# Side-chain replacements in a minibinder against a Peptidase M15C domain-containing protein

The target is a Peptidase M15C domain-containing protein from Bacillaceae.

Target sequence: MAIKLQTLLNSADECMGSGMNPIVKETMLEVVKLAYEEGIMVRITLGHRSFSQQAQLYGHGRTDKSKPIVTYAKPGQSLYNYGLAVDFVIVGDDGRRAMWTDDKKWTRVAVIAKSLGFVWGGDFSLFKDIPHLEMTGGLSIRNLQQGWRPRLISRIRDQKEDGQ

Starting minibinder: MDEEEYESFEEFLSKNIKQIQKAILKYLENSKSYKNPKIRKAFEEIVKSPQLEKILKKLYKEYGISIAELLKAPFAIFLLSFIRKQFLQ

Co-folded model of the target and the binder:
């Protein structure tokens, strides 16, 4: 029995969290919906990671010497700290089993996401990152660290008008 | 995921961890993305450590992994993405 769309949407919303850029979150929920309409089940595996969460992780093995080092990324060095990136996974009809090697489904979801304004990590020339989607508005990590924030625009209406 | 399936995966992983490490290390060696020696060594250090087995168990519990998938290059891409986000970003 196939997982219901609303269950996937609720799970995605929860995983992305309230710290996501609102345009990024709403767009990713639309990706999940559009993929589902094509029979492709999508879950989110990584969403917003707050500066304090990143700082706690970075402190392991450094300021908290009772724990091993678990990351080398400082707070503010990750797009996930700004709510501008998400990771997804293709799952089977039960909504749990990942379909790691189904290249066609991964590519199809990427095409949907790109049509709505995402940049796909599978297109990177270095460090290909198949689960990765981002929407930075052209800003770099350095720009974000300096306090710049993107002015993102929803493309959900644009896709529906163009997608005859 | 029932406990018997997880225990079977855990036994397979323990028995085959060296072969799995070798496949991932071969992917890193042959990948243009990991040509920078400092970056590649950071990934290799994690792949050769007990952290690899912990990561694989977590991914299995959350999303499942077939035995056939563990040794294929496409899976290595996802695993290296997870390592990067967990340990290097």
């Amino acid at each position: 029995m196939a997982i219901k769309l609303q269950t996937l949407l609720n799970s995605a919303d929860e995983c992305m969290g309230s710290g996501m850029n609102p345009i990024v979150k709403e767009t990713m929920l639309e990706v999940v919906k559009l993929a589902y309409e094509e029979g492709i089940m999508v879950r989110i595996t990584l969403g917003h990671r707050s500066f304090s969460q990143q700082a706690q992780l970075y402190g392991h093995g450094r300021t908290d010497k009772s724990k091993p080092i678990v990351t080398y990324a400082k707070p503010g060095q990750s797009l996930y700290n700004y709510g501008l990136a998400v990771d997804f996974v293709i799952v089977g009809d039960d909504g749990r089993r990942a379909m790691w090697t189904d290249d066609k489904k991964w590519t199809r979801v990427a095409v949907i996401a790109k049509s709505l304004g995402f940049v796909w990590g599978g297109d990177f020339s270095l460090f290909k990152d198949i689960p990765h989607l981002e929407m930075t508005g052209g800003l770099s990590i350095r720009n974000l660290q300096q306090g710049w924030r993107p002015r993102l625009i929803s493309r959900i209406r644009d896709q529906k008008e163009d997608g005859q | 995921m029932d406990e018997e399936e997880y225990e079977s995966f855990e036994e397979f992983l323990s028995k085959n961890i060296k072969q799995i490490q070798k496949a991932i290390l071969k992917y890193l060696e042959n990948s243009k993305s990991y040509k920078n020696p400092k970056i590649r060594k950071a990934f290799e250090e994690i792949v050769k450590s007990p952290q690899l087995e912990k990561i694989l168990k977590k991914l299995y519990k959350e999303y499942g992994i077939s035995i056939a998938e563990l040794l294929k290059a496409p899976f290595a891409i996802f695993l290296l993405s997870f390592i990067r986000k967990q340990f290097l970003q």

Every structure and outcome here comes from computation, not from experiment.

## S33D, E69L and F87L

Together, S33D, E69L and F87L are predicted to be severely damaging. In the starting binder, loop residue S33 lies against target L126 and F127, loop residue E69 forms a salt bridge with target R97, and F87 in helix 4 rests on target V70. The new design has no reliable pose, so the blame cannot be divided.

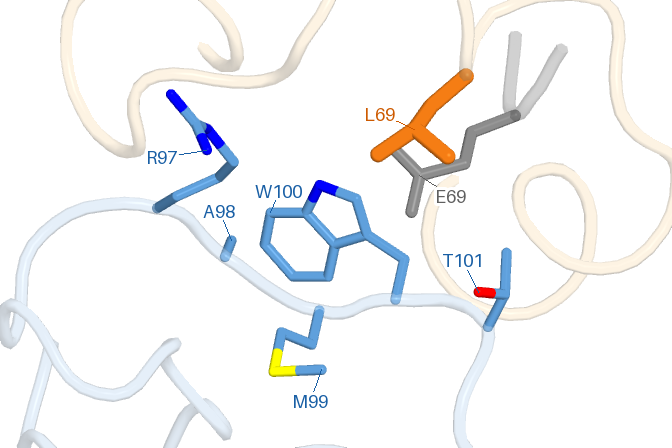
E69L near target R97, W100 and T101, with the old side chain gray, the new one orange and the target's residues blue. Only one of the repeated predictions is pictured each time, with dashes for its possible hydrogen bonds; some don't hold up in repeat predictions, and the text doesn't count them.

## E69S

With E69S alone, the modelled interface deteriorates sharply, and the binder cannot be placed with confidence. Besides pairing with target R97, the glutamate hydrogen-bonds to the backbone of target W100 and lies against W100 and T101. Serine is short and uncharged, which suggests that this site needs glutamate's reach, its charge or both.

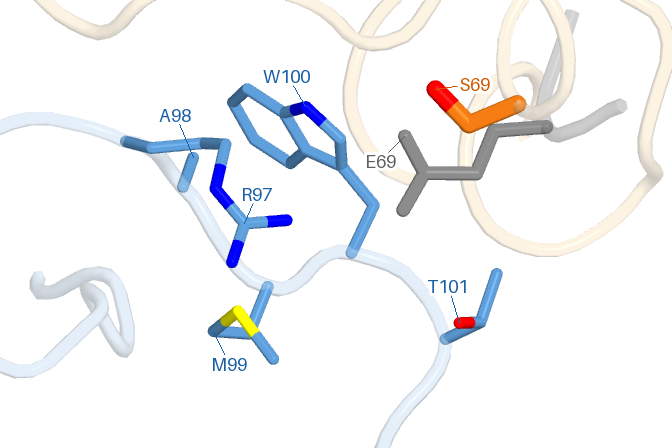
E69S beside target R97, W100 and T101.

## E69K and F87K

Combining E69K with F87K gives a design that underperforms badly in silico. No dependable pose emerges. Lysine would bring a positive charge toward target R97, and another in place of the ring resting on target V70. Losing E69 may be explanation enough, given the serine result. The starting binder remains the running best.

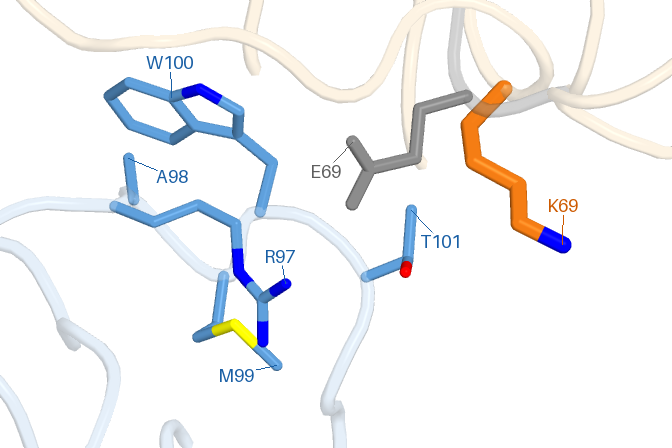
E69K with target R97, W100 and T101.

## F87Y

On its own, F87Y underperforms the running best in silico. Tyrosine still rests on target V70, while its backbone hydrogen bond moves from target Y72 to T71. Farther away, binder S33 loses touch with target L126, and binder I77 with target I130. These changes don't reveal why an added hydroxyl should matter.

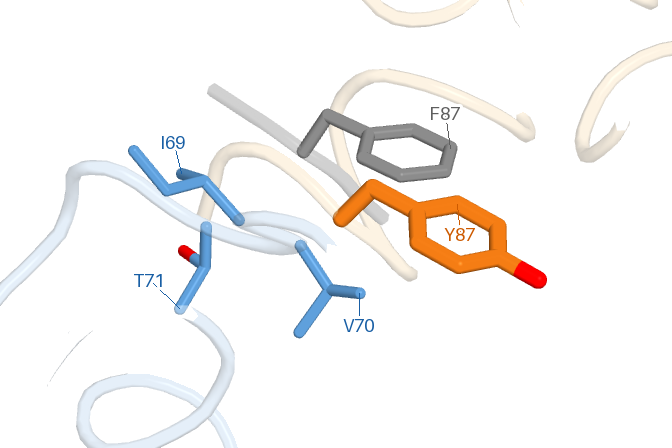
F87Y next to target I69, V70 and T71.

## K72D

The loop replacement K72D is predicted to be tolerated, with no clear gain. The binder's lysine has no consistent partner on the target, and aspartate only grazes target T101. Reversing the charge probably matters little because neither side chain is much engaged. K72 stays.

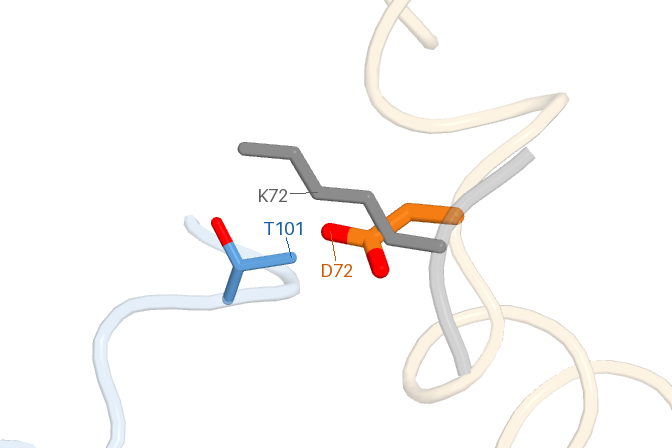
K72D near target T101.

## I65Y and Q86M

Pairing I65Y with Q86M makes the modelled interface deteriorate drastically, leaving no credible pose. Loop residue I65 only brushes target R97 and W100, and Q86 in helix 4 only brushes target V70 and T71. Such light contacts don't explain the collapse, and either replacement could be responsible.

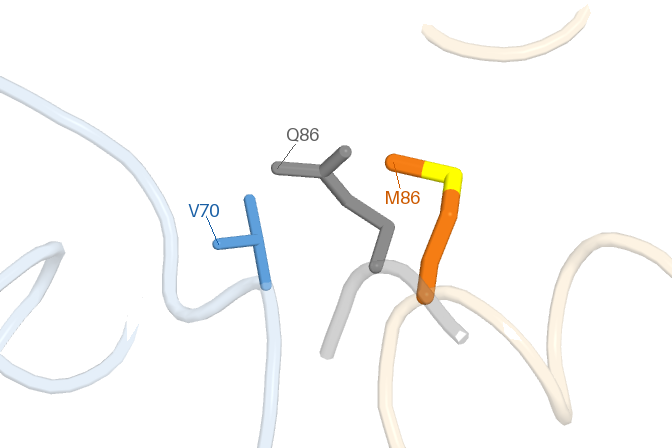
Q86M beside target V70.

## Y63F, I77L and F78Y

The design carrying Y63F, I77L and F78Y outperforms the start in silico and becomes the running best. In helix 3, F63 keeps tyrosine's contacts with target T45, V89, A98 and W100 and adds R43 and V91. Dropping the hydroxyl may suit this largely nonpolar patch. In helix 4, both L77 and Y78 lose target I130, though Y78 still meets W100, W106 and P131.

Elsewhere, the backbones of binder G64 and Q89 gain hydrogen bonds to target R97 and R49, respectively, while the hold on target F127 loosens. All three replacements carry forward, and none can be credited alone.

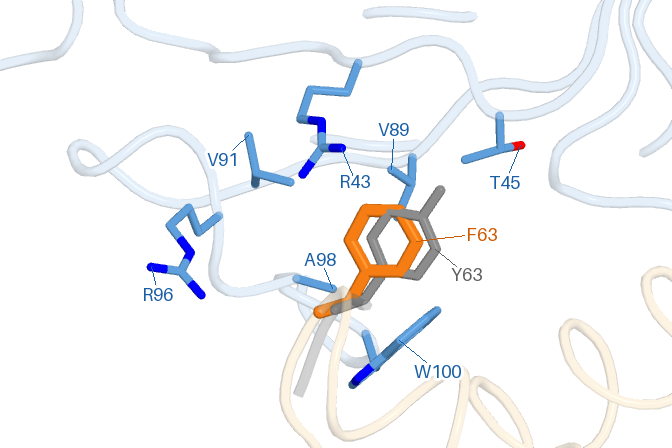
Y63F among target R43, T45, V89, V91, A98 and W100.

## S33N

In silico, S33N performs about as well as the running best. Serine in this binder loop lies against target F127, and the larger asparagine reaches L126 as well. The extra contact brings no evident benefit, so S33 is retained.

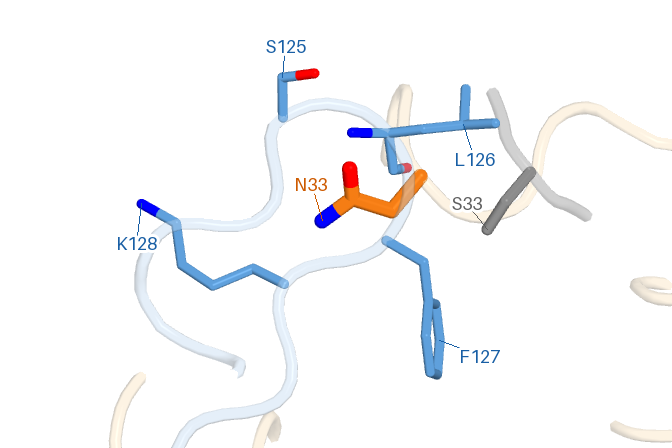
S33N near target L126, F127 and K128, with the old binder laid onto the new pose.

## E62I, K85G and Q86L

A design with E62I, K85G and Q86L underperforms by a wide margin in silico. Its pose is too uncertain to read. Binder E62 in helix 3 had paired with target R43, while Q86 only skimmed target R49 and L57. Binder K85 in helix 4 had formed salt bridges with target D87 and D129 and a hydrogen bond with Y80. Glycine removes that side chain and tends to destabilize helices, making K85G a plausible, though unproven, culprit.

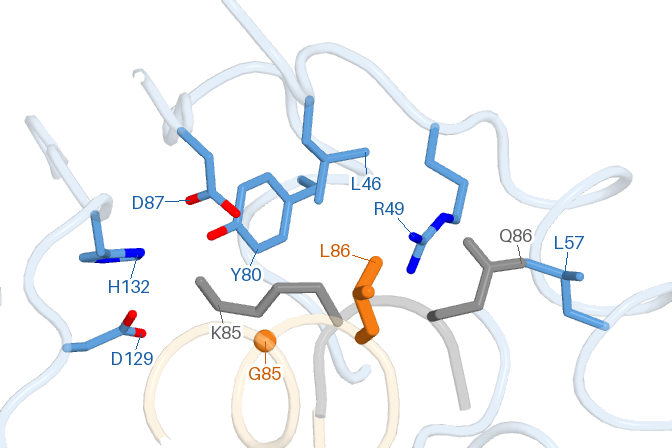
K85G and Q86L with target R49, L57, Y80, D87 and D129.

## F87Y on the current background

This time F87Y leaves the modelled interface about as good as before. Either ring rests on target V70, and the backbone hydrogen bonding shifts from target T71 to Y72, the reverse of the earlier shift. The effect of tyrosine seems to depend on the surrounding design, but it helps in neither case. F87 stays.

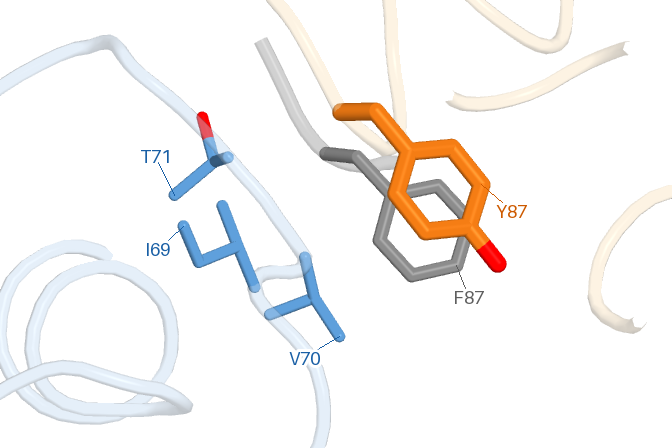
F87Y on the updated binder, beside target I69, V70 and T71.

## N36D and Q86L

Made together, N36D and Q86L are predicted to be damaging. Binder loop position 36 has no stable target contact as either residue. L86 still grazes target R49 but no longer L57, and the backbone of binder G64 loses its hydrogen bond to target R97. That loss may contribute, but it cannot be traced to either replacement.

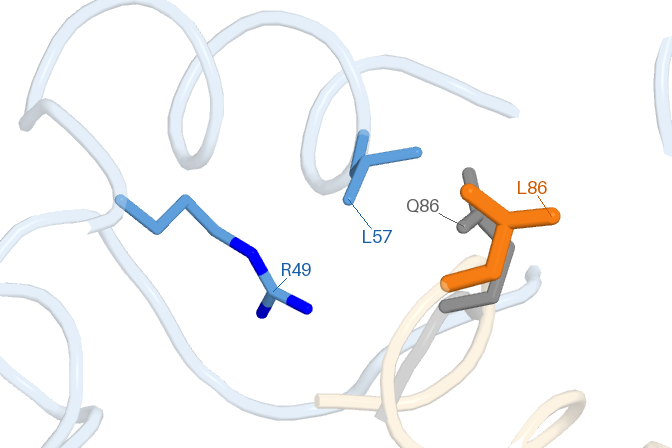
Q86L near target R49 and L57.

## Y34F, E62A and F63W

The trio Y34F, E62A and F63W is predicted to be tolerated, and the running best is unchanged. Binder F34 lies on target F127 just as tyrosine did. A62 gives up the salt bridge to target R43, while W63 covers much the same patch as phenylalanine and keeps the backbone hydrogen bond to target A98. Unless the effects cancel, the salt bridge is dispensable and position 63 has room for a larger ring.

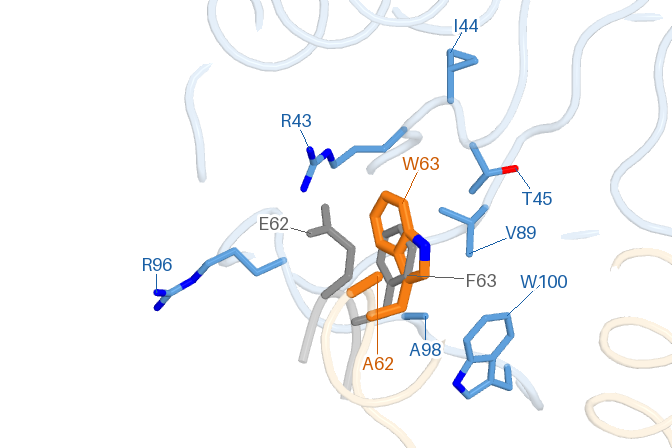
F63W and E62A with target R43, T45, V89, R96, A98 and W100.

## Y78I

With Y78I, the modelled interface improves, giving a new running best. Isoleucine in helix 4 keeps contact with target W100 and W106 and trades P131 for I130. A compact, branched side chain may fit between these hydrophobic residues better than a ring with a polar tip. The target's neighboring loop also becomes more engaged: binder I39 returns to F127, and binder S33 and Y34 hydrogen-bond to the backbones of F127 and K128, respectively.

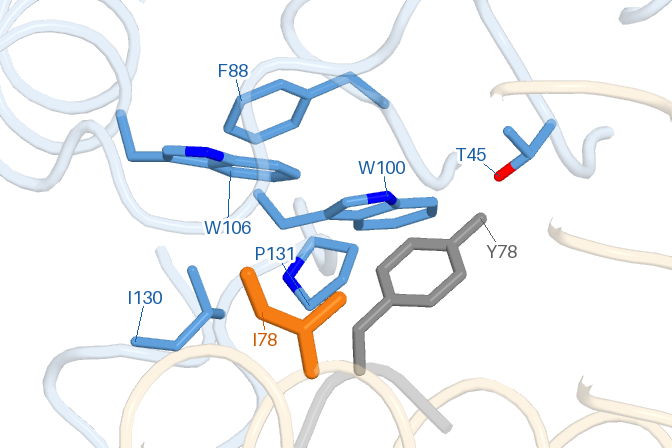
Y78I among target W100, W106, I130 and P131.

## E62N

E62N makes little difference in silico and is not kept. The salt bridge to target R43 disappears, and asparagine makes only glancing contact with target R43 and R96. As with alanine, losing this charge pair appears to cost little, perhaps because it competes with surrounding water.

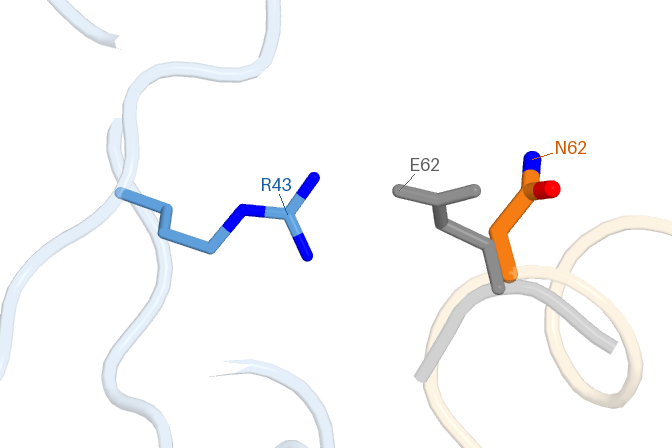
E62N next to target R43.

## I65P

The single replacement I65P is predicted to be highly damaging. In the running best, this loop isoleucine sits against target W100, whereas the proline design yields no trustworthy pose. Proline restricts the backbone and could distort the loop that carries binder G64 and E69. Tyrosine here also accompanied a collapse, so isoleucine's particular shape may matter.

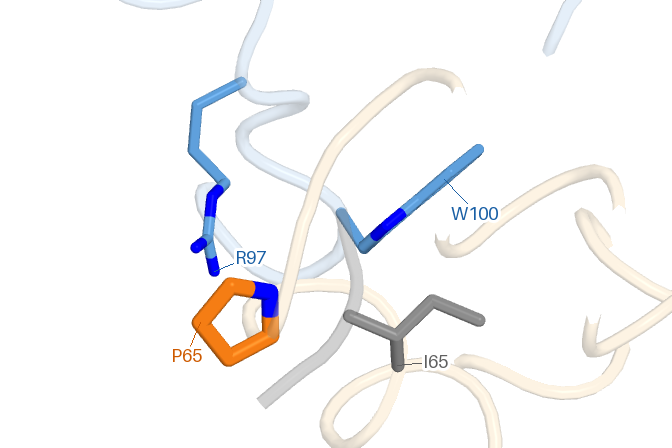
I65P near target R97 and W100, with the variant laid onto the earlier design's pose.

## Y34V and N36D

Y34V with N36D is predicted to be advantageous, and both enter the running best. Binder V34 stays on target F127 but lacks tyrosine's hydrogen bond to the backbone of target K128. Where N36 only brushed F127, D36 lies against target L126 and forms a backbone-to-backbone hydrogen bond with it.

Binder K35 also pairs with that backbone, S33 shifts its backbone pairing from target F127 to K128, and binder F43 reaches F127, although binder L59 leaves target W100. The gain may come from the two loops lining up, more than from aspartate's charge. N36D earlier appeared in a design that underperformed, so it cannot take the credit alone.

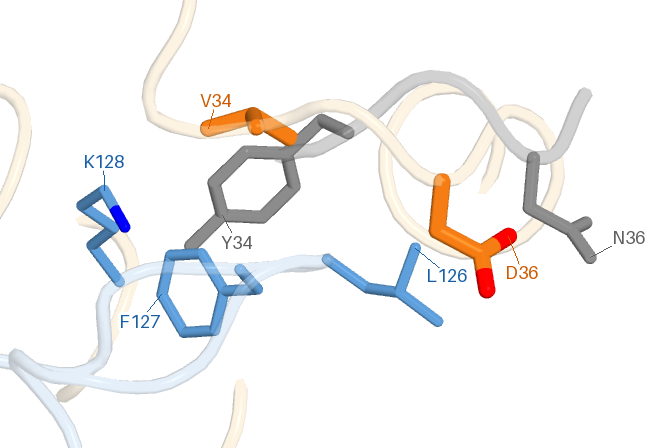
Y34V and N36D alongside target L126, F127 and K128.

## The final design

The best design overall carries Y34V, N36D, Y63F, I77L and F78I. It far outperforms the start in silico, and its interface is predicted with confidence.

Final sequence: MDEEEYESFEEFLSKNIKQIQKAILKYLENSKSVKDPKIRKAFEEIVKSPQLEKILKKLYKEFGISIAELLKAPFALILLSFIRKQFLQ

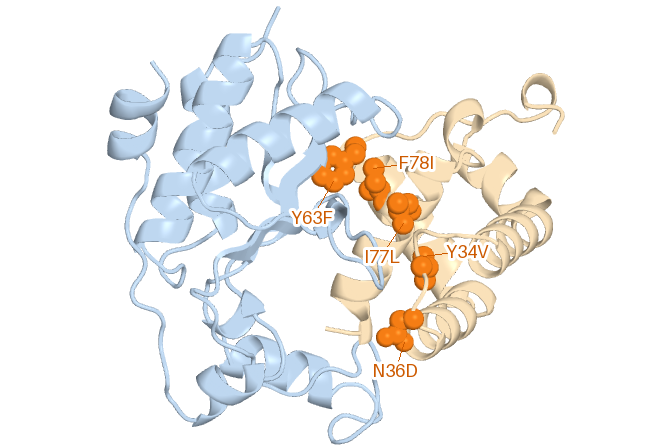
The whole final complex, with the target pale blue, the binder pale orange and the side chains that differ from the start as orange spheres.

## What this target wants from a binder

The predictions favor hydrophobic cover around target W100. That means an aromatic ring at binder position 63, isoleucine at 65 and isoleucine in preference to tyrosine at 78, supported by binder F75 and F82. Target F127 takes a second nonpolar cluster, including binder V34, I39, F43, L77 and L80, while the binder loop from 33 to 36 pairs with the backbone of target L126 and K128.

Among charged residues, the models most clearly favor keeping binder E69 opposite target R97. Binder K85, facing target D87 and D129, also looks valuable, though it was never replaced alone. Binder positions 33, 62 and 72 accept some substitutions with little predicted effect.

The predictions argue against giving up E69 or placing proline at 65. They offer no reason to swap binder F87, over target V70, for tyrosine. Methionine or leucine at binder position 86 also deserves caution, since every design containing one underperformed, although always alongside other replacements.